User: The target is a 4-fold beta flower domain-containing protein from Clostridia: MIFYDDKGNPVVYLMEDGEHLYFFDGTPAAYLFEDAVYAFDGRQCGWMERGWIRDMEGRCVMFADQPLFEGPFRPSRKEPPARLAPKARPHRRARRQKGAKTAYKAAWSSLSPAEFFGAGRG

The starting design is an 89-residue minibinder: MRRLDDGERERVIAEAFAELDRRRREIVRAARDAVGESNAAFREFRRRLRLQRGELRAYLRQMTSAREIRRIVRIFGSSVLQYAERNLQ

A model of the two together, with the target as the first chain:
Amino acid sequence: MIFYDDKGNPVVYLMEDGEHLYFFDGTPAAYLFEDAVYAFDGRQCGWMERGWIRDMEGRCVMFADQPLFEGPFRPSRKEPPARLAPKARPHRRARRQKGAKTAYKAAWSSLSPAEFFGAGRG
Amino acid sequence: MRRLDDGERERVIAEAFAELDRRRREIVRAARDAVGESNAAFREFRRRLRLQRGELRAYLRQMTSAREIRRIVRIFGSSVLQYAERNLQ
């Protein structure tokens, strides 16, 4: 499963384990716990449901191949590059409590994917 | 909380899509004026808009809430505008 930004650029893919998100250069990006996307430092980045990755405000950051129609108008998907060998994942810090789920918005987030994943590094 | 029957649902969808189509025509006209009829990105936008509008209509036929149908269609239209403003200027 590949996720694309609001310009249709491929950003991350879901590993075969159904749990880890990786950039195509092999860098680990995040992991899934239930319906939440977590950075390895334990911060929640957002949500992943029904083919959408959303920020903490419920706005869309990325879409998969066949998302449900509760999201914004989608661009054409660009061809993904080859996947480089996955790099080692950091040790997970304790997860922070999941935030309250806000209503989903069919609007694009102001966060780029890098900002979305990078907000969890801090 | 009132669940729509099939006739009511089709009427609500038709009304929402009439409004969407007015917005869509204005957005398409503005994009054409901005980048030109022959622009590859504009032609791709037209193609995807046609496809996603059709998929949306099919999806809504399983809904039972008039409020949710209207909300989803309105938000889709607003996202089409946002896309065109970002990418077809």

Where do they meet?

Expert: Binder helices 2 and 3 lie against target loops, mainly the stretch from F69 to S76. Binder F45, R48, L49, Q52, F76, V80 and Y83 surround target F73, while binder Q52, E55, L56 and Y59 touch target F69. All structures and binding effects here are computed estimates, presumably reasonable but not measured.

User: Could F45L/R71P/Q82V/N87S give the binder a tighter hold on the target?

Expert: No, a looser hold is predicted. Originally, F45 rests against target F73, R71 grazes target Y104, Q82 brushes target A107 and W108, and N87 has no lasting contact. The variant cannot be placed reliably. Losing an aromatic ring or putting proline inside helix 3 could be responsible, but this trial cannot separate the substitutions. The starting design remains the reference, meaning the best so far, on which each trial builds.

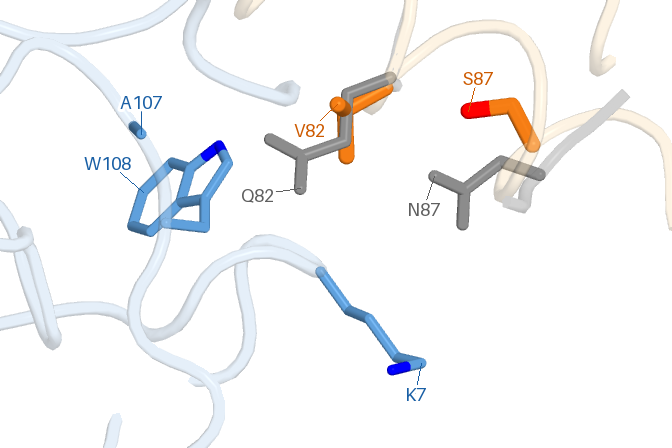
Q82V and N87S overlaid on the earlier pose near target K7, A107 and W108, with old side chains gray, new ones orange and target residues blue. Only one of the repeated predictions is pictured each time, with dashes for its possible hydrogen bonds; the text goes by what most predictions agree on, which may be fewer bonds.

User: Were the binder to carry E55F, how would it fare?

Expert: Likely worse than the reference. E55, on helix 2, touches target F69 and forms a salt bridge with target R74. Phenylalanine cannot supply that charge pairing, which may be why no dependable binding arrangement emerges.

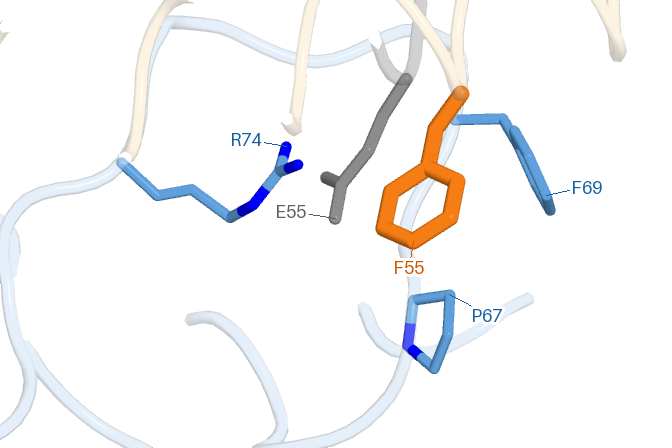
E55F with target P67, F69 and R74.

User: Does E55L help or hurt?

Expert: It hurts predicted binding, again leaving the binder's placement uncertain. Leucine is smaller than phenylalanine but equally unable to pair with target R74. Together, these trials suggest that a hydrophobic side chain is a poor exchange for the carboxylate.

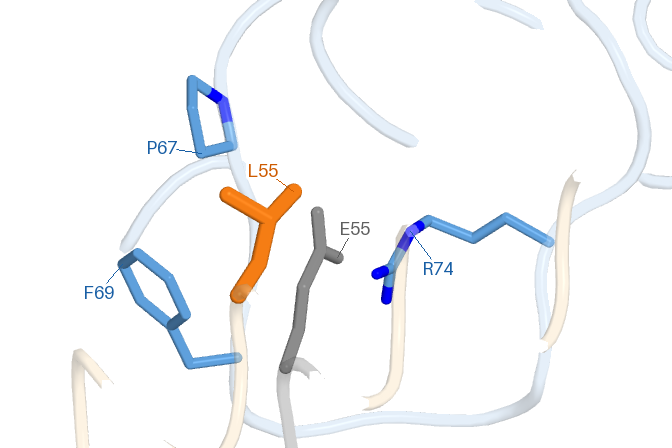
E55L with target P67, F69 and R74.

User: Is V80W harmful or helpful?

Expert: Harmful, according to the prediction. V80, on helix 3, sits against target F73, and with tryptophan there is no convincing fit. The double ring probably takes up room that the target's side chain needs.

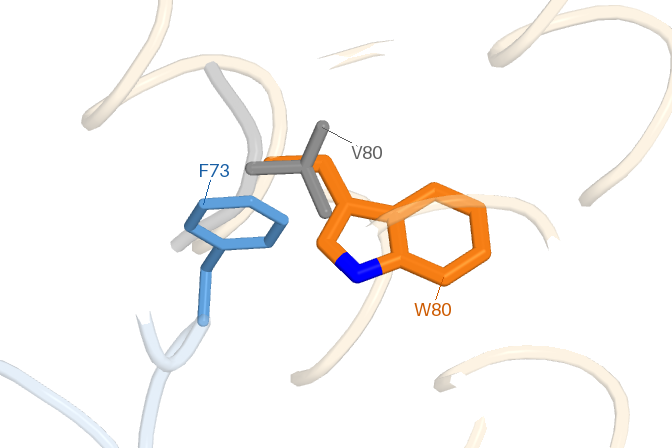
V80W beside target F73.

User: I'm thinking about Q82Y for the binder. Worth it?

Expert: Not for binding; little change is expected. Q82, on helix 3, only skims target A107 and W108, and tyrosine finds no consistent partner. Binder R48 also loses its hydrogen bond to target S76, and binder R86 its salt bridge to target D6, at no evident cost. The reference keeps Q82.

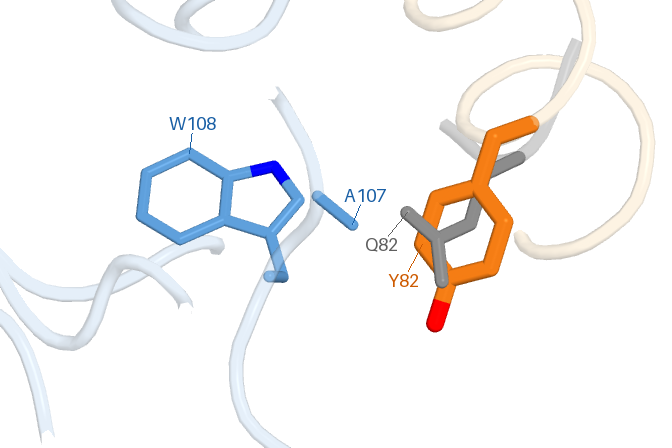
Q82Y near target A107 and W108.

User: Could R86N tighten the hold?

Expert: No, the modelled hold stays similar. Asparagine gives up the salt bridge from helix 3 to target D6 and makes no regular contact in its place. That bridge seems dispensable, as exposed charge pairs often are, but with no gain the substitution is left behind.

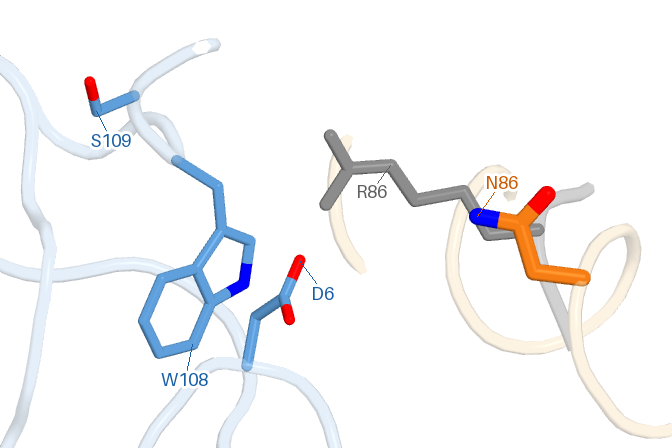
R86N with target D6, W108 and S109.

User: How would the binder fare with S79L?

Expert: Worse than the reference, the prediction suggests. S79, on helix 3, touches target P72 and hydrogen-bonds to the backbone of target F73. Leucine's side chain cannot make that bond and may be too long for the space, though the variant's position is too uncertain to show a clash.

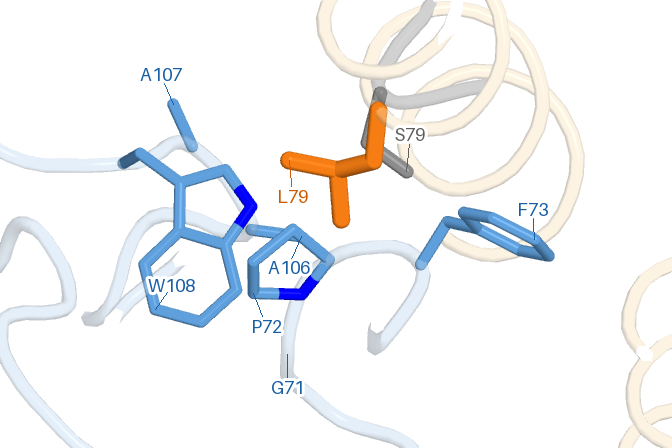
S79L overlaid on the earlier pose near target P72, F73 and A106.

User: Does A40P help or hurt?

Expert: Neither, as computed. Neither alanine nor proline at this helix 2 position stays in touch with the target. Proline often disrupts helices, and the contacts do not explain why it is tolerated here. A40 stays.

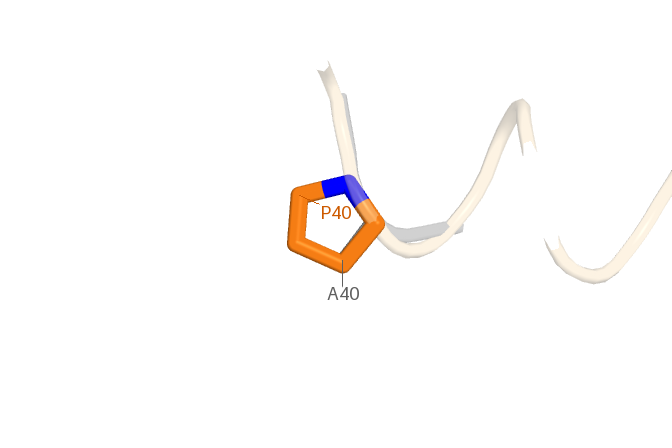
A40P, with no target residue close enough to draw.

User: Is R48Y/R71E/Y83I/R86S harmful or helpful?

Expert: Apparently harmful to predicted binding, with no trustworthy placement. In the reference, R48 on helix 2 lies along target F73, P75 and S76, hydrogen-bonding to S76 and the R74 backbone. On helix 3, Y83 covers target F73 and P75, R71 grazes target Y104, and R86 pairs with target D6. Reshaping two neighbours of F73 is a plausible cause, but no single substitution can be blamed.

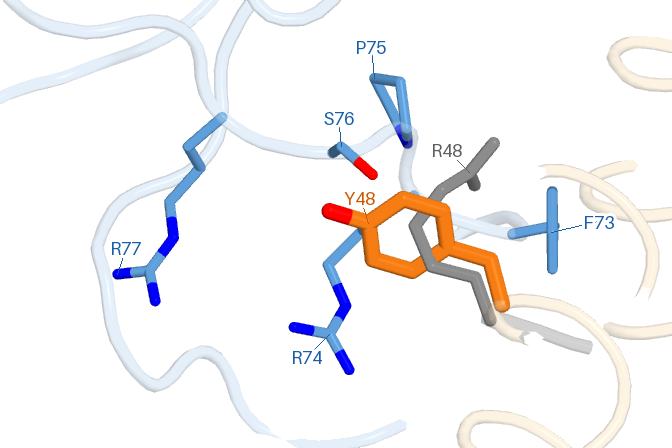
R48Y overlaid on the earlier pose beside target F73 through R77.

User: What about R48Q on its own? Worth it?

Expert: Probably, yes. A large gain in binding is predicted. Glutamine still touches target F73 and S76, but here lacks arginine's hydrogen bonds and its contact with target P75, so the contacts do not explain the gain. Perhaps a shorter, neutral side chain sits more comfortably beside a loop carrying the target's positive R74 and R77. This variant becomes the reference.

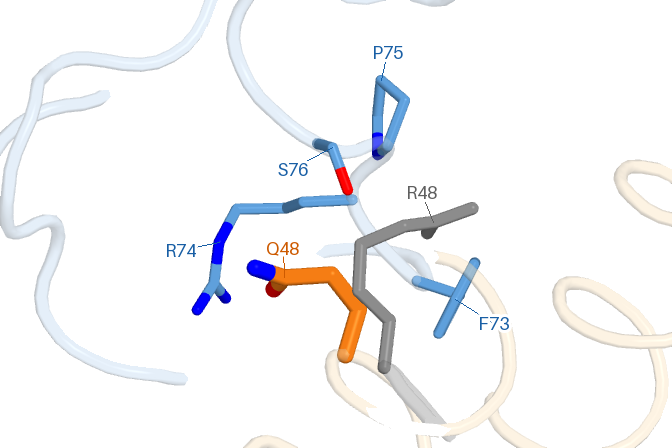
R48Q with target F73, R74, P75 and S76.

User: Could Q52F give this new reference a tighter hold?

Expert: No, a far looser hold is predicted. Q52, on helix 2, nestles against target F73 and R74 and hydrogen-bonds to the R74 backbone. With phenylalanine, no clear docking arrangement remains. The amide probably helps pin the loop in place, which a bulky ring with no hydrogen-bonding group would struggle to do.

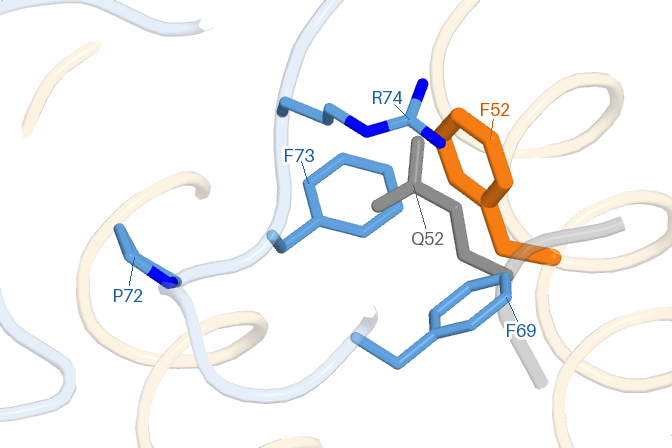
Q52F with target F69, P72, F73 and R74.

User: Were the binder to carry L56M, how would it compare?

Expert: Likely on par with the reference. Methionine meets target F69 from helix 2, as leucine does, so either hydrophobic side chain seems adequate. Binder I72 gains contact with F69, while binder R86 loses its bridge to target D6. L56 is retained.

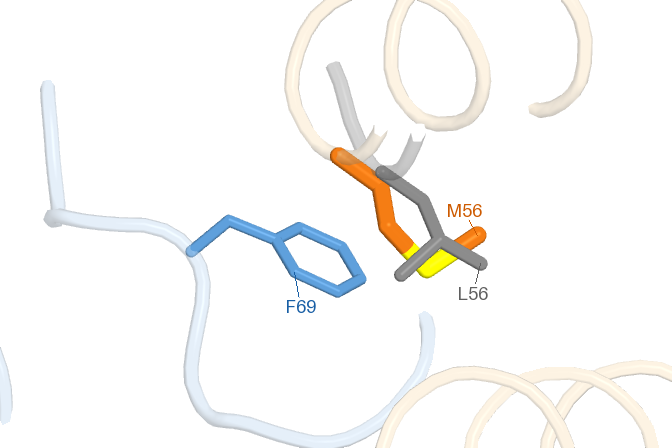
L56M beside target F69.

User: Does F76Y help or hurt?

Expert: Neither, in the prediction. F76, on helix 3, contacts target F69 and F73. Tyrosine keeps both and reaches target P72, while binder N87 gains a hydrogen bond to target K7. The shared aromatic ring presumably does the useful work, since the additions bring no clear benefit. F76 stays.

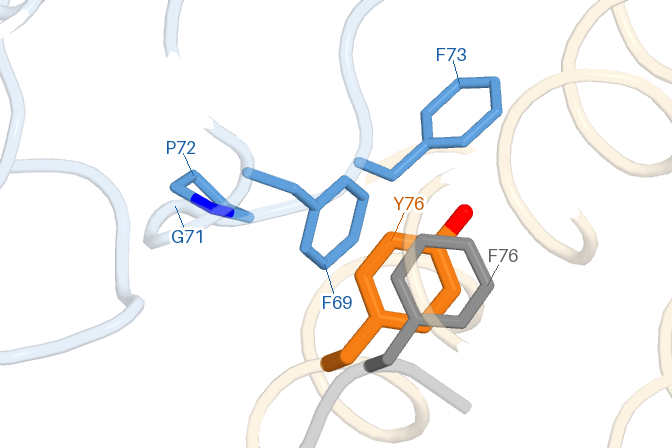
F76Y with target F69, G71, P72 and F73.

User: Is S79V harmful or helpful?

Expert: Helpful, going by the computed binding. Valine gives up serine's hydrogen bond to the target F73 backbone but fits against target P72, F73 and A106. Elsewhere, binder Y59 picks up target L68, while binder I75 and Y83 lose touch with target A106 and P75, respectively. Given the setback with leucine, albeit before R48Q, this space seems to suit a compact hydrophobic group. S79V joins R48Q in the reference.

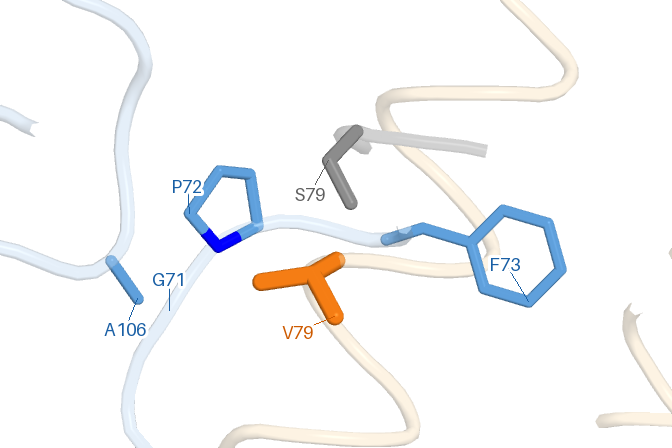
S79V with target G71, P72, F73 and A106.

User: I'm considering E44D/R46V/R67D/V79N. Worth it?

Expert: Probably not; binding is predicted to fall. N79 keeps contact with target P72 but loses F73 and A106. On helix 2, D44 preserves glutamate's hydrogen bond to target S76 without its packing. Binder positions 46 and 67 have no persistent target contact before or after. Binder Y83 regains target P75, and Y59 loses target L68. A polar amide in valine's place is a reasonable suspect, though its effect is not isolated.

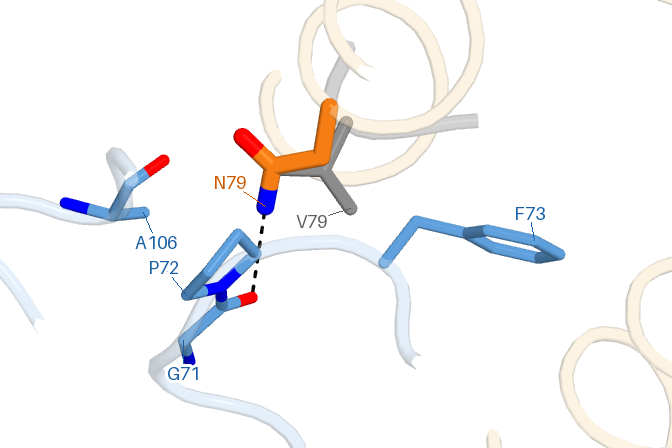
V79N with target G71, P72, F73 and A106.

User: Could Q48T/Q52V/L56I/F76I strengthen the hold?

Expert: No, the expected hold is much looser, and the binder has no reliable placement. In the current reference, Q48 touches target F73, P75 and S76, now with a hydrogen bond to S76. Q52 bonds to the target R74 backbone, L56 meets target F69, and F76 spans target F69 and F73. All the replacements branch near the backbone, which helices tend to disfavor, and they remove both amides and a ring. Any of this could contribute.

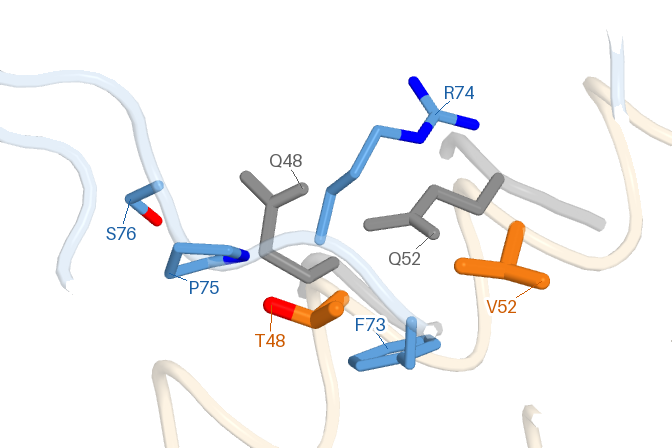
Q48T and Q52V overlaid on the earlier pose beside target F73, R74, P75 and S76.

User: Were the binder to carry M1S/E44D/L51I/V80L, how would it fare?

Expert: Likely better than the reference. L80 meets target F73, as valine does, and D44 keeps the hydrogen bond to target S76 while losing the packing. Binder positions 1, in a loop, and 51, on helix 2, have no regular target partner either way. Binder E55 gains contact with target P67 and I72 with target E70, while Y59 loses target L68 and R86 comes near the like-charged target K7.

Leucine may fill the space beside F73 without the crowding suspected for tryptophan, but the gain belongs to the whole set, which is carried forward.

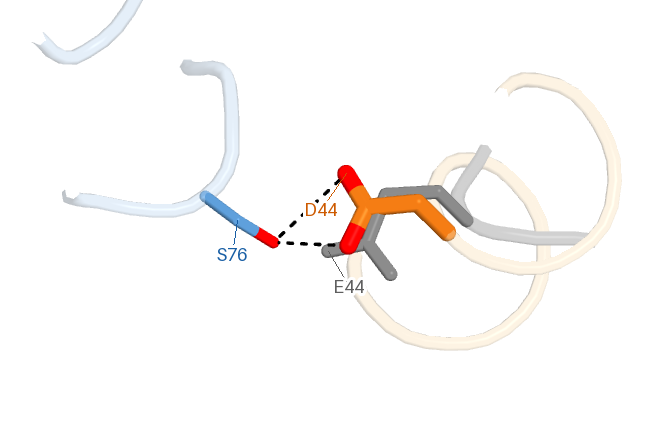
E44D beside target S76.

User: Which design comes out best overall?

Expert: The one carrying M1S/E44D/R48Q/L51I/S79V/V80L, which has a confidently modelled interface and is predicted to bind far better than the start: SRRLDDGERERVIAEAFAELDRRRREIVRAARDAVGESNAAFRDFRRQLRIQRGELRAYLRQMTSAREIRRIVRIFGSVLLQYAERNLQ

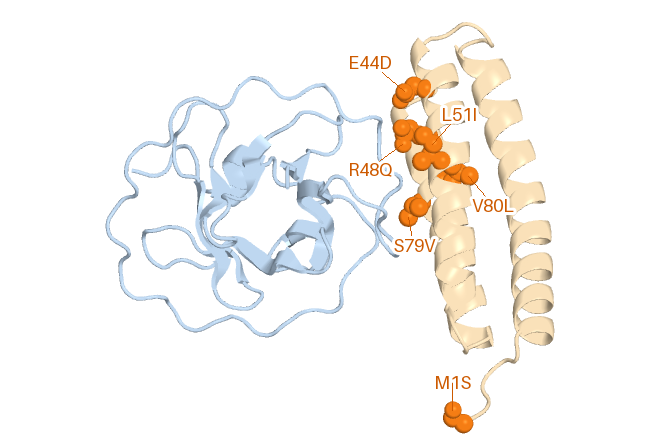
The final complex, with the target pale blue, the binder pale orange and side chains that differ from the start as orange spheres.

User: So what does this target want from a binder?

Expert: The predictions favor a fitted, largely hydrophobic pocket around target F73, built from binder F45, L49, F76, V79, L80 and Y83, with L56 and Y59 against target F69. Position 79 does best with compact valine. Leucine at 80 is compatible with improvement, though untested alone. Position 76 accepts phenylalanine or tyrosine, and 56 accepts leucine or methionine.

Along the pocket's edge, they favor particular polar groups: neutral glutamine over arginine at 48, glutamine at 52 to reach the target R74 backbone, and glutamate at 55 to pair with that arginine's charge. Either acidic residue at 44 can hydrogen-bond to target S76, while the salt bridge to target D6 appears optional.

They argue against hydrophobic replacements at 52 or 55, leucine at 79, tryptophan at 80, and swapping several central residues for beta-branched ones at once. Extra contacts alone do not ensure better predicted binding; the size and chemistry of the side chains around target F73 and R74 seem to matter more.